A nanobody for an excisionase-family DNA binding domain

The target was a DNA binding domain-containing protein of the excisionase family from Sulfitobacter delicatus; the sequence used may be one domain of it. The binder was a nanobody of 116 residues, numbered sequentially along the chain. Structures and outcomes alike were computed: the verdicts below come from predicted interfaces, not from measured affinities.

Target sequence: MLSATEAADLLEITQQALDERRRAALILGVRVGEKWRYPALQFRNGRPLPRLDEVLAAHHGVNGWVILDSIMAKDTALGDRSILMLLEEEDDELLDRVIRELEDQFAP

Starting nanobody: QVQLQESGGGLVQAGGSLRLSCAASGNISSITLMGWYRQAPGKEREFVAGINRRNTIYADSVKGRFTISRDNAKNTVYLQMNSLKPEDTAVYYCAAYSRRVNQFYWGQGTQVTVSS

A model of the two together, with the target as the first chain:
Amino acid sequence: MLSATEAADLLEITQQALDERRRAALILGVRVGEKWRYPALQFRNGRPLPRLDEVLAAHHGVNGWVILDSIMAKDTALGDRSILMLLEEEDDELLDRVIRELEDQFAP
Amino acid sequence: QVQLQESGGGLVQAGGSLRLSCAASGNISSITLMGWYRQAPGKEREFVAGINRRNTIYADSVKGRFTISRDNAKNTVYLQMNSLKPEDTAVYYCAAYSRRVNQFYWGQGTQVTVSS
């Protein structure tokens, strides 16, 4: 877990810009007490994983811990891979399917 | 690069409605999210609502009162604001996020004033 300062430094942006991106579901933050923490696993080479924003938006703003559990859970239908692994592998066909399933699961 | 043209702000009484529009032009192929932020005097800019290809995202303070929508043919997003409250008073900024450059583009802002 990265602090807000550490995540902003990694992305080379201000903490205000970090907050703006978290609120728009462009990056994942989790609440720890009164502070925001940022799972480092979502970043590669100083940037969010490709298509992470589509995955996050499909959860429709539910609690960040729920989203973290959702993307880390391994699924036999995905060959015992997690959504996080699909993002890392850039498996676009499975990602398209998973995103549609998430939209259905988390529909408001 | 990307130009955002806002319209629809103004003065309205509490309980009233306004509709904001934001038309995007230029090199818009890499834009993955469009939406609205707002900034009240003395406060930090806060997220209001956003829309990507099919999904919408709302700040808790506006859920049920505001609706974001998009006309893909016009590359325009709309923010329908109903049941307005004095605390909704702010400058509303249209925002577009480009995944390719990992950056926001911002409009110039439009003032929304809700009187009691």
């Amino acid at each position: 877990m990265l602090s807000a300062t550490e995540a902003a430094d990694l992305l080379e942006i201000t903490q205000q810009a970090l907050d703006e991106r978290r609120r728009a579901a462009l990056i994942l933050g989790v609440r720890v007490g009164e502070k925001w923490r940022y799972p480092a696993l979502q970043f590669r080479n100083g940037r969010p994983l490709p298509r992470l924003d589509e995955v996050l938006a499909a959860h429709h703003g539910v609690n960040g811990w729920v989203i973290l559990d959702s993307i880390m859970a391994k699924d036999t239908a995905l060959g015992d891979r997690s959504i996080l692994m699909l993002l890392e592998e850039e498996d676009d066909e499975l990602l398209d399917r998973v995103i549609r399933e998430l939209e259905d699961q988390f529909a408001p | 690069q990307v130009q955002l043209q806002e319209s629809g702000g103004g003065l309205v009484q509490a309980g009233g409605s306004l509709r904001l529009s934001c038309a995007a032009s230029g090199n818009i192929s890499s834009i993955t999210l469009m939406g609205w932020y707002r900034q009240a005097p003395g406060k930090e800019r806060e997220f209001v609502a956003g829309i990507n290809r099919r999904n919408t995202i709302y700040a808790d303070s506006v859920k049920g009162r505001f609706t974001i929508s998009r006309d893909n043919a016009k590359n325009t997003v709309y923010l329908q604001m109903n049941s307005l409250k004095p605390e909704d008073t702010a400058v509303y900024y249209c925002a577009a996020y480009s995944r390719r450059v990992n950056q926001f583009y911002w409009g110039q802002g439009t003032q929304v004033t809700v009187s009691s």

The site on the target was strongly charged, with a few small greasy patches. Target acids Glu20, Asp53, Glu54 and Glu103 lay among target arginines Arg21, Arg23, Arg47 and Arg51, while Leu26, Ala24, Ala25 and Ala57 offered nonpolar surface. In the starting model, the binder's framework residue Arg45 formed a salt bridge with target Glu20, and its Tyr37 and Trp106 packed against the same residue. Binder Phe47 lay on target Arg23 and Ala24. In CDR2, binder Arg54 paired with target Glu103, and Ile57 sat against target Ala25 and Ala57. Binder Leu33, in CDR1, covered target Leu26. The mutations below fell in the three CDR loops.

1. The first mutant carried Asn55 to Tyr, in CDR2, and was predicted to bind far more weakly than the starting design, which remained the running best. Asn55 had packed on target Ala57 and Glu103 and hydrogen-bonded to target His60 and Glu103. With Tyr55 the model gave no reliable placement, so its new contacts are unknown. The likely problem was size: a small polar side chain had been replaced by a large aromatic one.

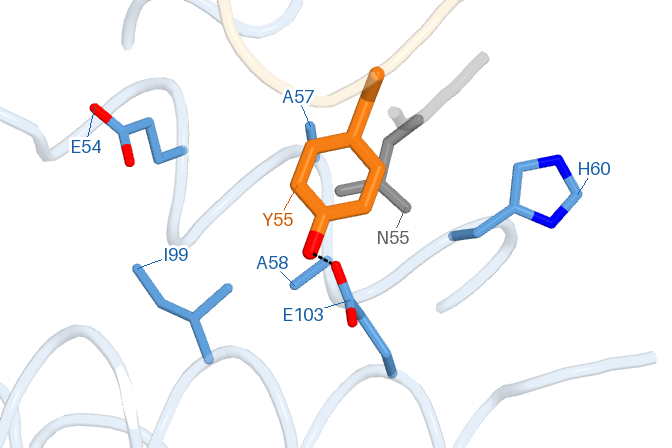
Asn55 to Tyr, with the old side chain in gray, the new one in orange and target residues in blue, including Ala57, His60 and Glu103. Dashes in these pictures mark polar contacts in a single prediction; the description keeps to bonds found in a majority of the models.

2. The next mutation was Phe104 to Trp, in CDR3. It scored far below the running best, still the starting design. Phe104 had packed on target Leu26. No trustworthy pose emerged for Trp104, so whether it kept that contact cannot be said. Both side chains are aromatic, which makes the extra bulk of tryptophan the likelier cause.

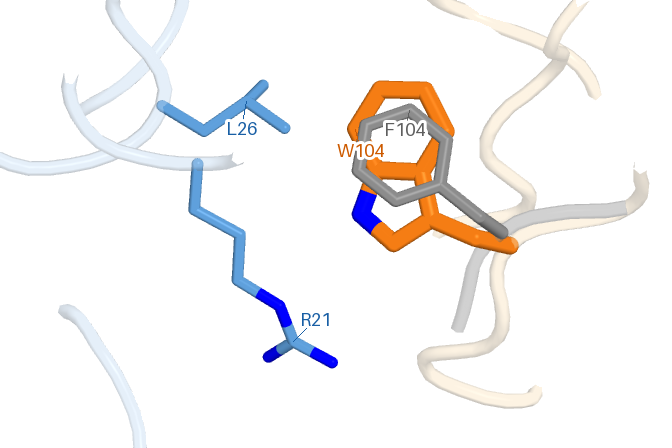
Phe104 to Trp, with the mutant laid onto the earlier design's pose, near target Arg21 and Leu26.

3. Asn55 to Ile returned to the CDR2 position of the first mutant, and it came out far behind the unchanged running best in the prediction. Asn55's contacts with target Ala57, His60 and Glu103 could not be traced in the mutant, whose placement was uncertain. Isoleucine's side chain cannot hydrogen-bond, so it probably suited polar His60 and charged Glu103 poorly, even with Ala57 alongside.

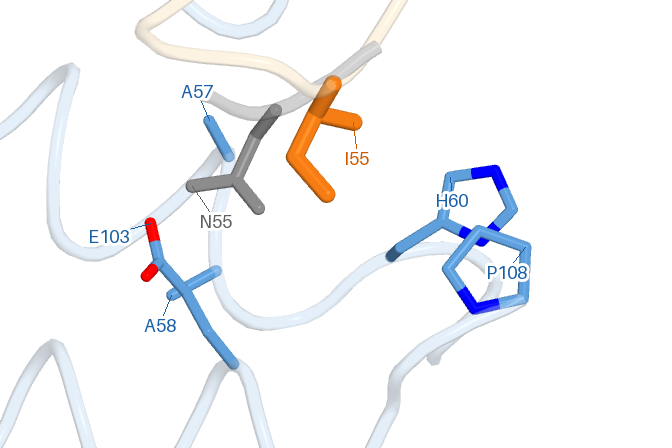
Asn55 to Ile, beside target Ala57, His60 and Glu103.

4. Tyr97 to Val, in CDR3, was predicted to diminish binding by a large margin, and the starting design stayed the running best. Tyr97 had packed on target Leu26. The model could not position the valine mutant with confidence. Valine is nonpolar, as Leu26 is, but much smaller than tyrosine and not aromatic, so it probably covered less of the surface.

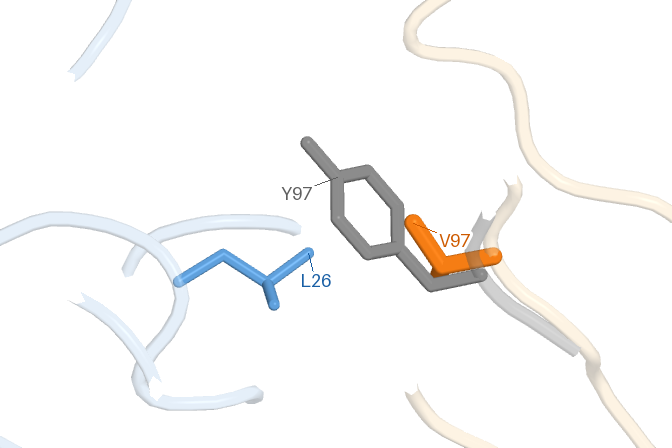
Tyr97 to Val, facing target Leu26.

5. Thr32 to Arg, in CDR1, was predicted to bind far more weakly than the same running best. Thr32 had made a hydrogen bond to target Asp53. An arginine might seem welcome beside Asp53 and Glu54, yet the mutant produced no dependable pose. Because the charge should have suited those acids, the side chain's greater size is the likelier difficulty.

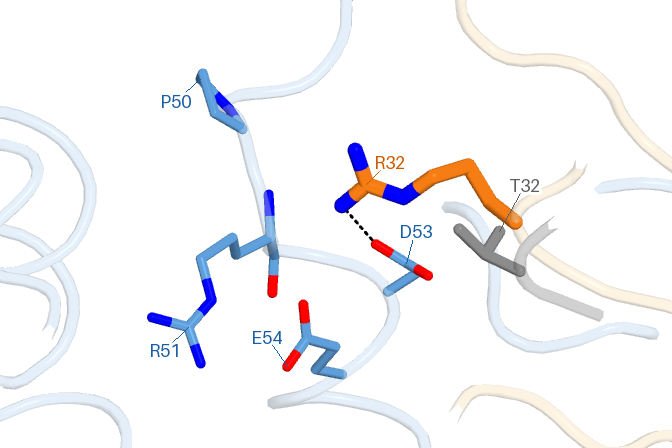
Thr32 to Arg, near target Arg51, Asp53 and Glu54.

6. In CDR3, Asn102 to Val scored far below the running best, which was not replaced. Asn102 had hydrogen-bonded to target Arg21 twice over, through its backbone and through its side chain. The valine mutant was left without a settled pose. A plausible reason is polarity: valine would have set a nonpolar side chain against a charged arginine.

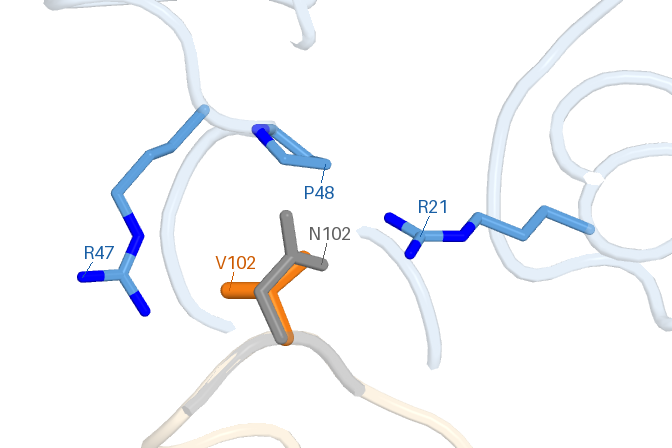
Asn102 to Val, near target Arg21, Arg47 and Pro48.

7. Asn102 to Gly changed the same residue and came out level with the running best in the prediction, so the starting design was kept. Glycine has no side chain to hydrogen-bond to target Arg21, but the backbone hydrogen bond to Arg21 remained. This suggests that the side-chain bond added little, and that valine's trouble came from what it introduced rather than from the loss of that bond.

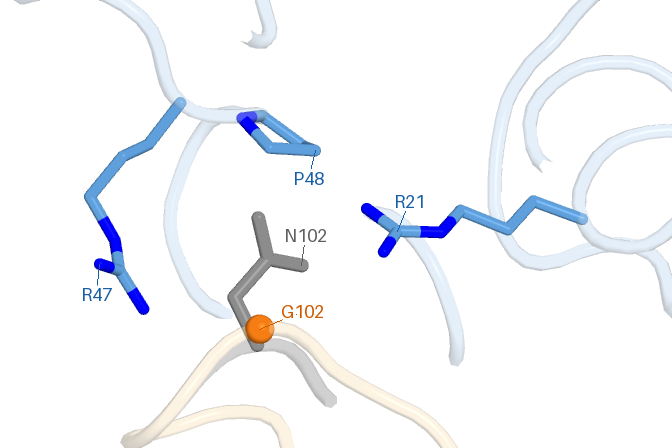
Asn102 to Gly, near target Arg21, Arg47 and Pro48.

8. Asn52 to Asp, in CDR2, was predicted to bind far more weakly than the starting design, still the running best. Asn52 had made only a slight contact with target Ala57, and the mutant's own contacts could not be modelled with confidence. That contact does not explain so large a drop. The new negative charge may have been unwelcome on a site that already held acids such as Asp53.

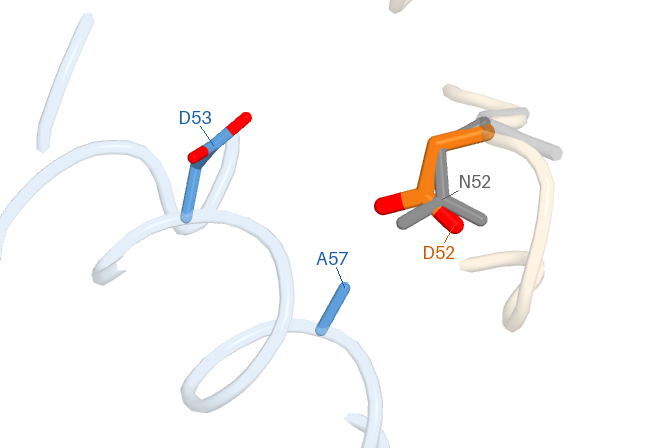
Asn52 to Asp, with the mutant laid onto the earlier design's pose, near target Asp53 and Ala57.

9. The next mutation, Thr32 to His in CDR1, came out behind the running best in the prediction, by a clear but not extreme margin. His32 kept the hydrogen bond to target Asp53 and also packed on target Glu54. On contacts alone it should have done at least as well, so they do not account for the result; the larger ring may have fitted less easily. The starting design was retained.

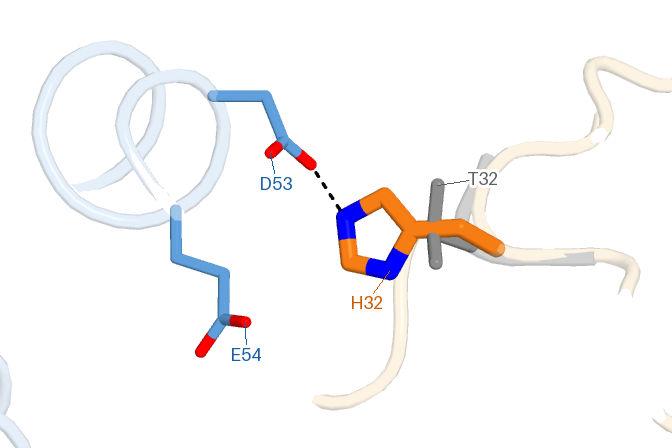
Thr32 to His, beside target Asp53 and Glu54.

10. Arg99 to Trp, in CDR3, was predicted to diminish binding severely against the unchanged running best. Arg99 had formed salt bridges with target Asp53 and Glu54 and packed on target Arg51. The tryptophan mutant had no pose worth reading. Tryptophan carries no charge and could not have replaced the salt bridges, which probably counted against it.

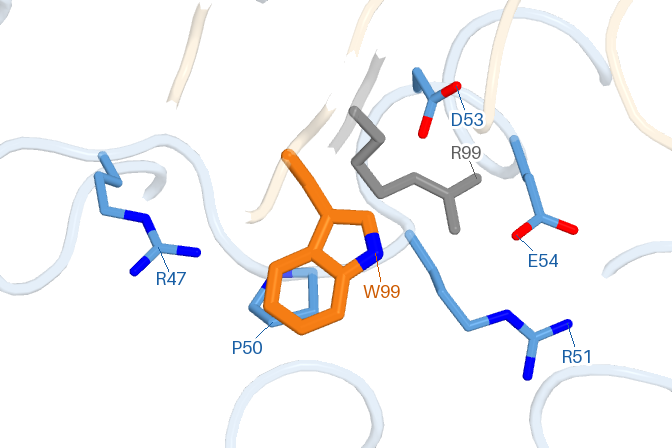
Arg99 to Trp, near target Arg51, Asp53 and Glu54.

11. Val101 to Leu, also in CDR3, was predicted to bind more tightly than the starting design and became the running best. Residue 101 grazed target Arg47 both before and after the change, so the listed contacts do not explain the gain. Leucine is slightly larger than valine and equally nonpolar, but how that helped is not visible. Leu101 was carried forward.

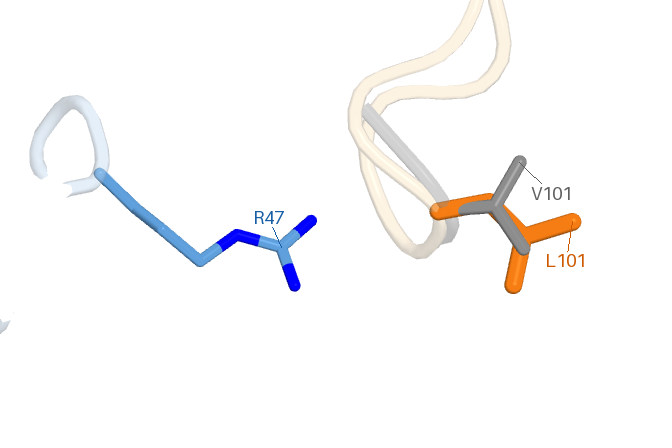
Val101 to Leu, near target Arg47.

12. Leu101 to Pro was then made on the new running best, and it scored far below it. Leu101 had touched target Arg47 only lightly, and the proline mutant could not be placed reliably. Losing so light a contact hardly explains the fall. Proline's ring restricts the backbone, which may have disturbed the loop. Leu101 stayed.

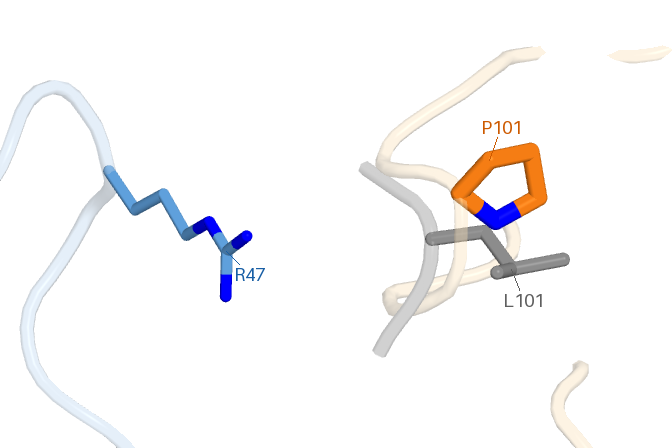
Leu101 to Pro, near target Arg47.

13. Tyr97 to Ile, made with Leu101 in place, came out far behind the running best in the prediction. Tyr97 had packed on target Leu26, and the isoleucine mutant yielded no firm pose in which to look for a substitute contact. As with valine, the aromatic ring was gone; isoleucine's somewhat greater bulk did not make up for it. The running best was unchanged.

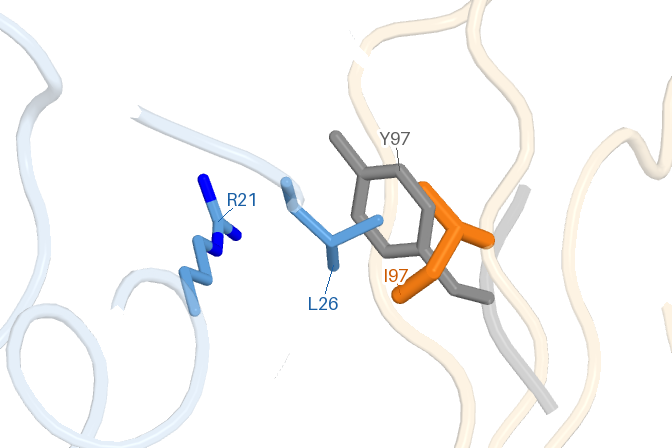
Tyr97 to Ile, near target Arg21 and Leu26.

14. Arg99 to Lys was predicted to bind far more weakly than the running best with Leu101. There, Arg99 had formed salt bridges with target Asp53 and Glu54, packed on target Arg51 and made a backbone hydrogen bond to target Arg47. Lys99 kept the salt bridge with Asp53 and packed on that residue, but the other contacts were absent. Positive charge alone therefore seems not to have been enough. Arg99 was kept.

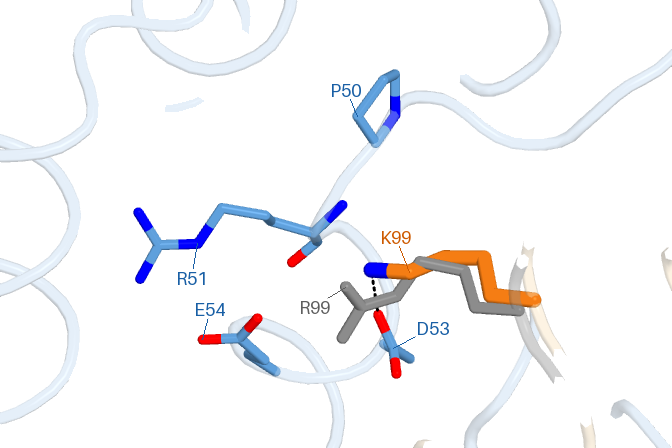
Arg99 to Lys, near target Arg51, Asp53 and Glu54.

15. Phe104 to Leu, added to Leu101, was predicted to boost binding by a large margin and became the running best. Phe104 had packed on target Arg21 and Leu26, whereas Leu104 only brushed target Glu20 and Arg21. The gain therefore did not come from richer contact at this position. Elsewhere, binder Thr32 now hydrogen-bonded to target Asp53, Tyr97 packed on target Arg21, and Arg99's side chain hydrogen-bonded to the backbone of target Pro48. Arg99 gave up its packing on target Arg51 and its salt bridge with Asp53, and binder Glu44 no longer sat close to like-charged target Asp19. A smaller side chain at 104 may have let the interface resettle.

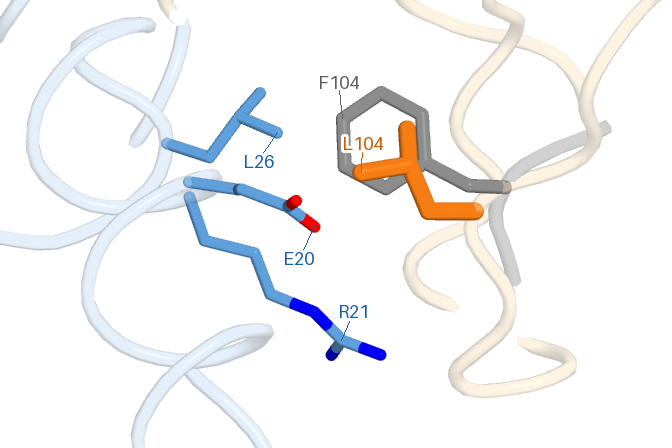
Phe104 to Leu, near target Glu20, Arg21 and Leu26.

16. Thr32 to Ser, tried on the design with Leu101 and Leu104, scored far below that running best. Ser32 kept the hydrogen bond to target Asp53. Binder Arg99 regained salt bridges with target Asp53 and Glu54, but lost its hydrogen bonds to target Arg47 and Pro48. Binder Asn102 gained a backbone hydrogen bond to target Arg21 and lost its side-chain bond to the backbone of target Leu11. This mixed exchange does not clearly explain so large a drop. The running best stood.

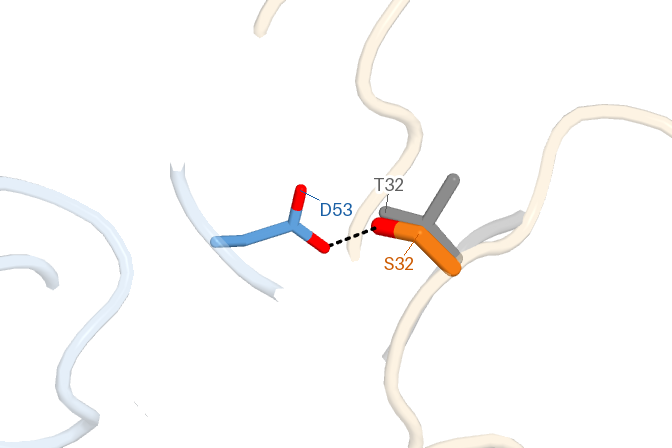
Thr32 to Ser, beside target Asp53.

The overall best was the mutant with Val101 to Leu and Phe104 to Leu, predicted to bind far more tightly than the starting design.

Best design: QVQLQESGGGLVQAGGSLRLSCAASGNISSITLMGWYRQAPGKEREFVAGINRRNTIYADSVKGRFTISRDNAKNTVYLQMNSLKPEDTAVYYCAAYSRRLNQLYWGQGTQVTVSS

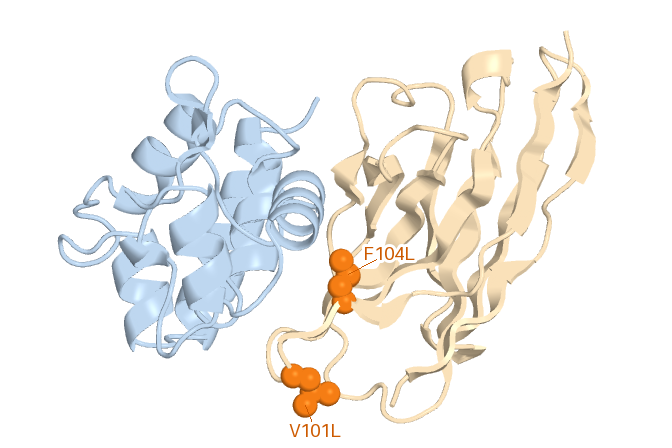
The whole complex, with the target in pale blue, the binder in pale orange, and Leu101 and Leu104 as orange spheres.

What this target wants from a binder, as far as the predictions go, is a charged and polar frame around a few nonpolar contacts. In the best model, binder Arg45 met target Glu20, Arg53 met Glu54 and Arg54 met Glu103, so the predictions favor positive side chains facing the target's acids. None of those three was mutated, nor were Leu33, Tyr37, Phe47, Ile57 and Trp106, so their importance is read from contacts alone.

The tested positions say more. At 55, a small polar side chain that can reach target His60 and Glu103 was favored over a bulky aromatic or a greasy one. At 97, the predictions favor tyrosine over smaller aliphatic residues against target Leu26 and Arg21. At 99 they favor arginine: neither an uncharged tryptophan nor a charged lysine served, although arginine's own partners shifted between models. At 32, threonine outscored arginine, histidine and serine, and a hydrogen bond to target Asp53 was not sufficient by itself. At 52, an added negative charge is best avoided.

At 102, asparagine and glycine were equivalent in the starting design, while valine was not tolerated. At 101, leucine was favored over valine and proline, for reasons the contacts do not show. At 104, the predictions favor leucine over phenylalanine, and tryptophan fell behind phenylalanine in the earlier background, which points towards modest size there. The broader lesson is to judge a mutation by the whole modelled interface, since contacts at the mutated residue alone often failed to foretell the outcome.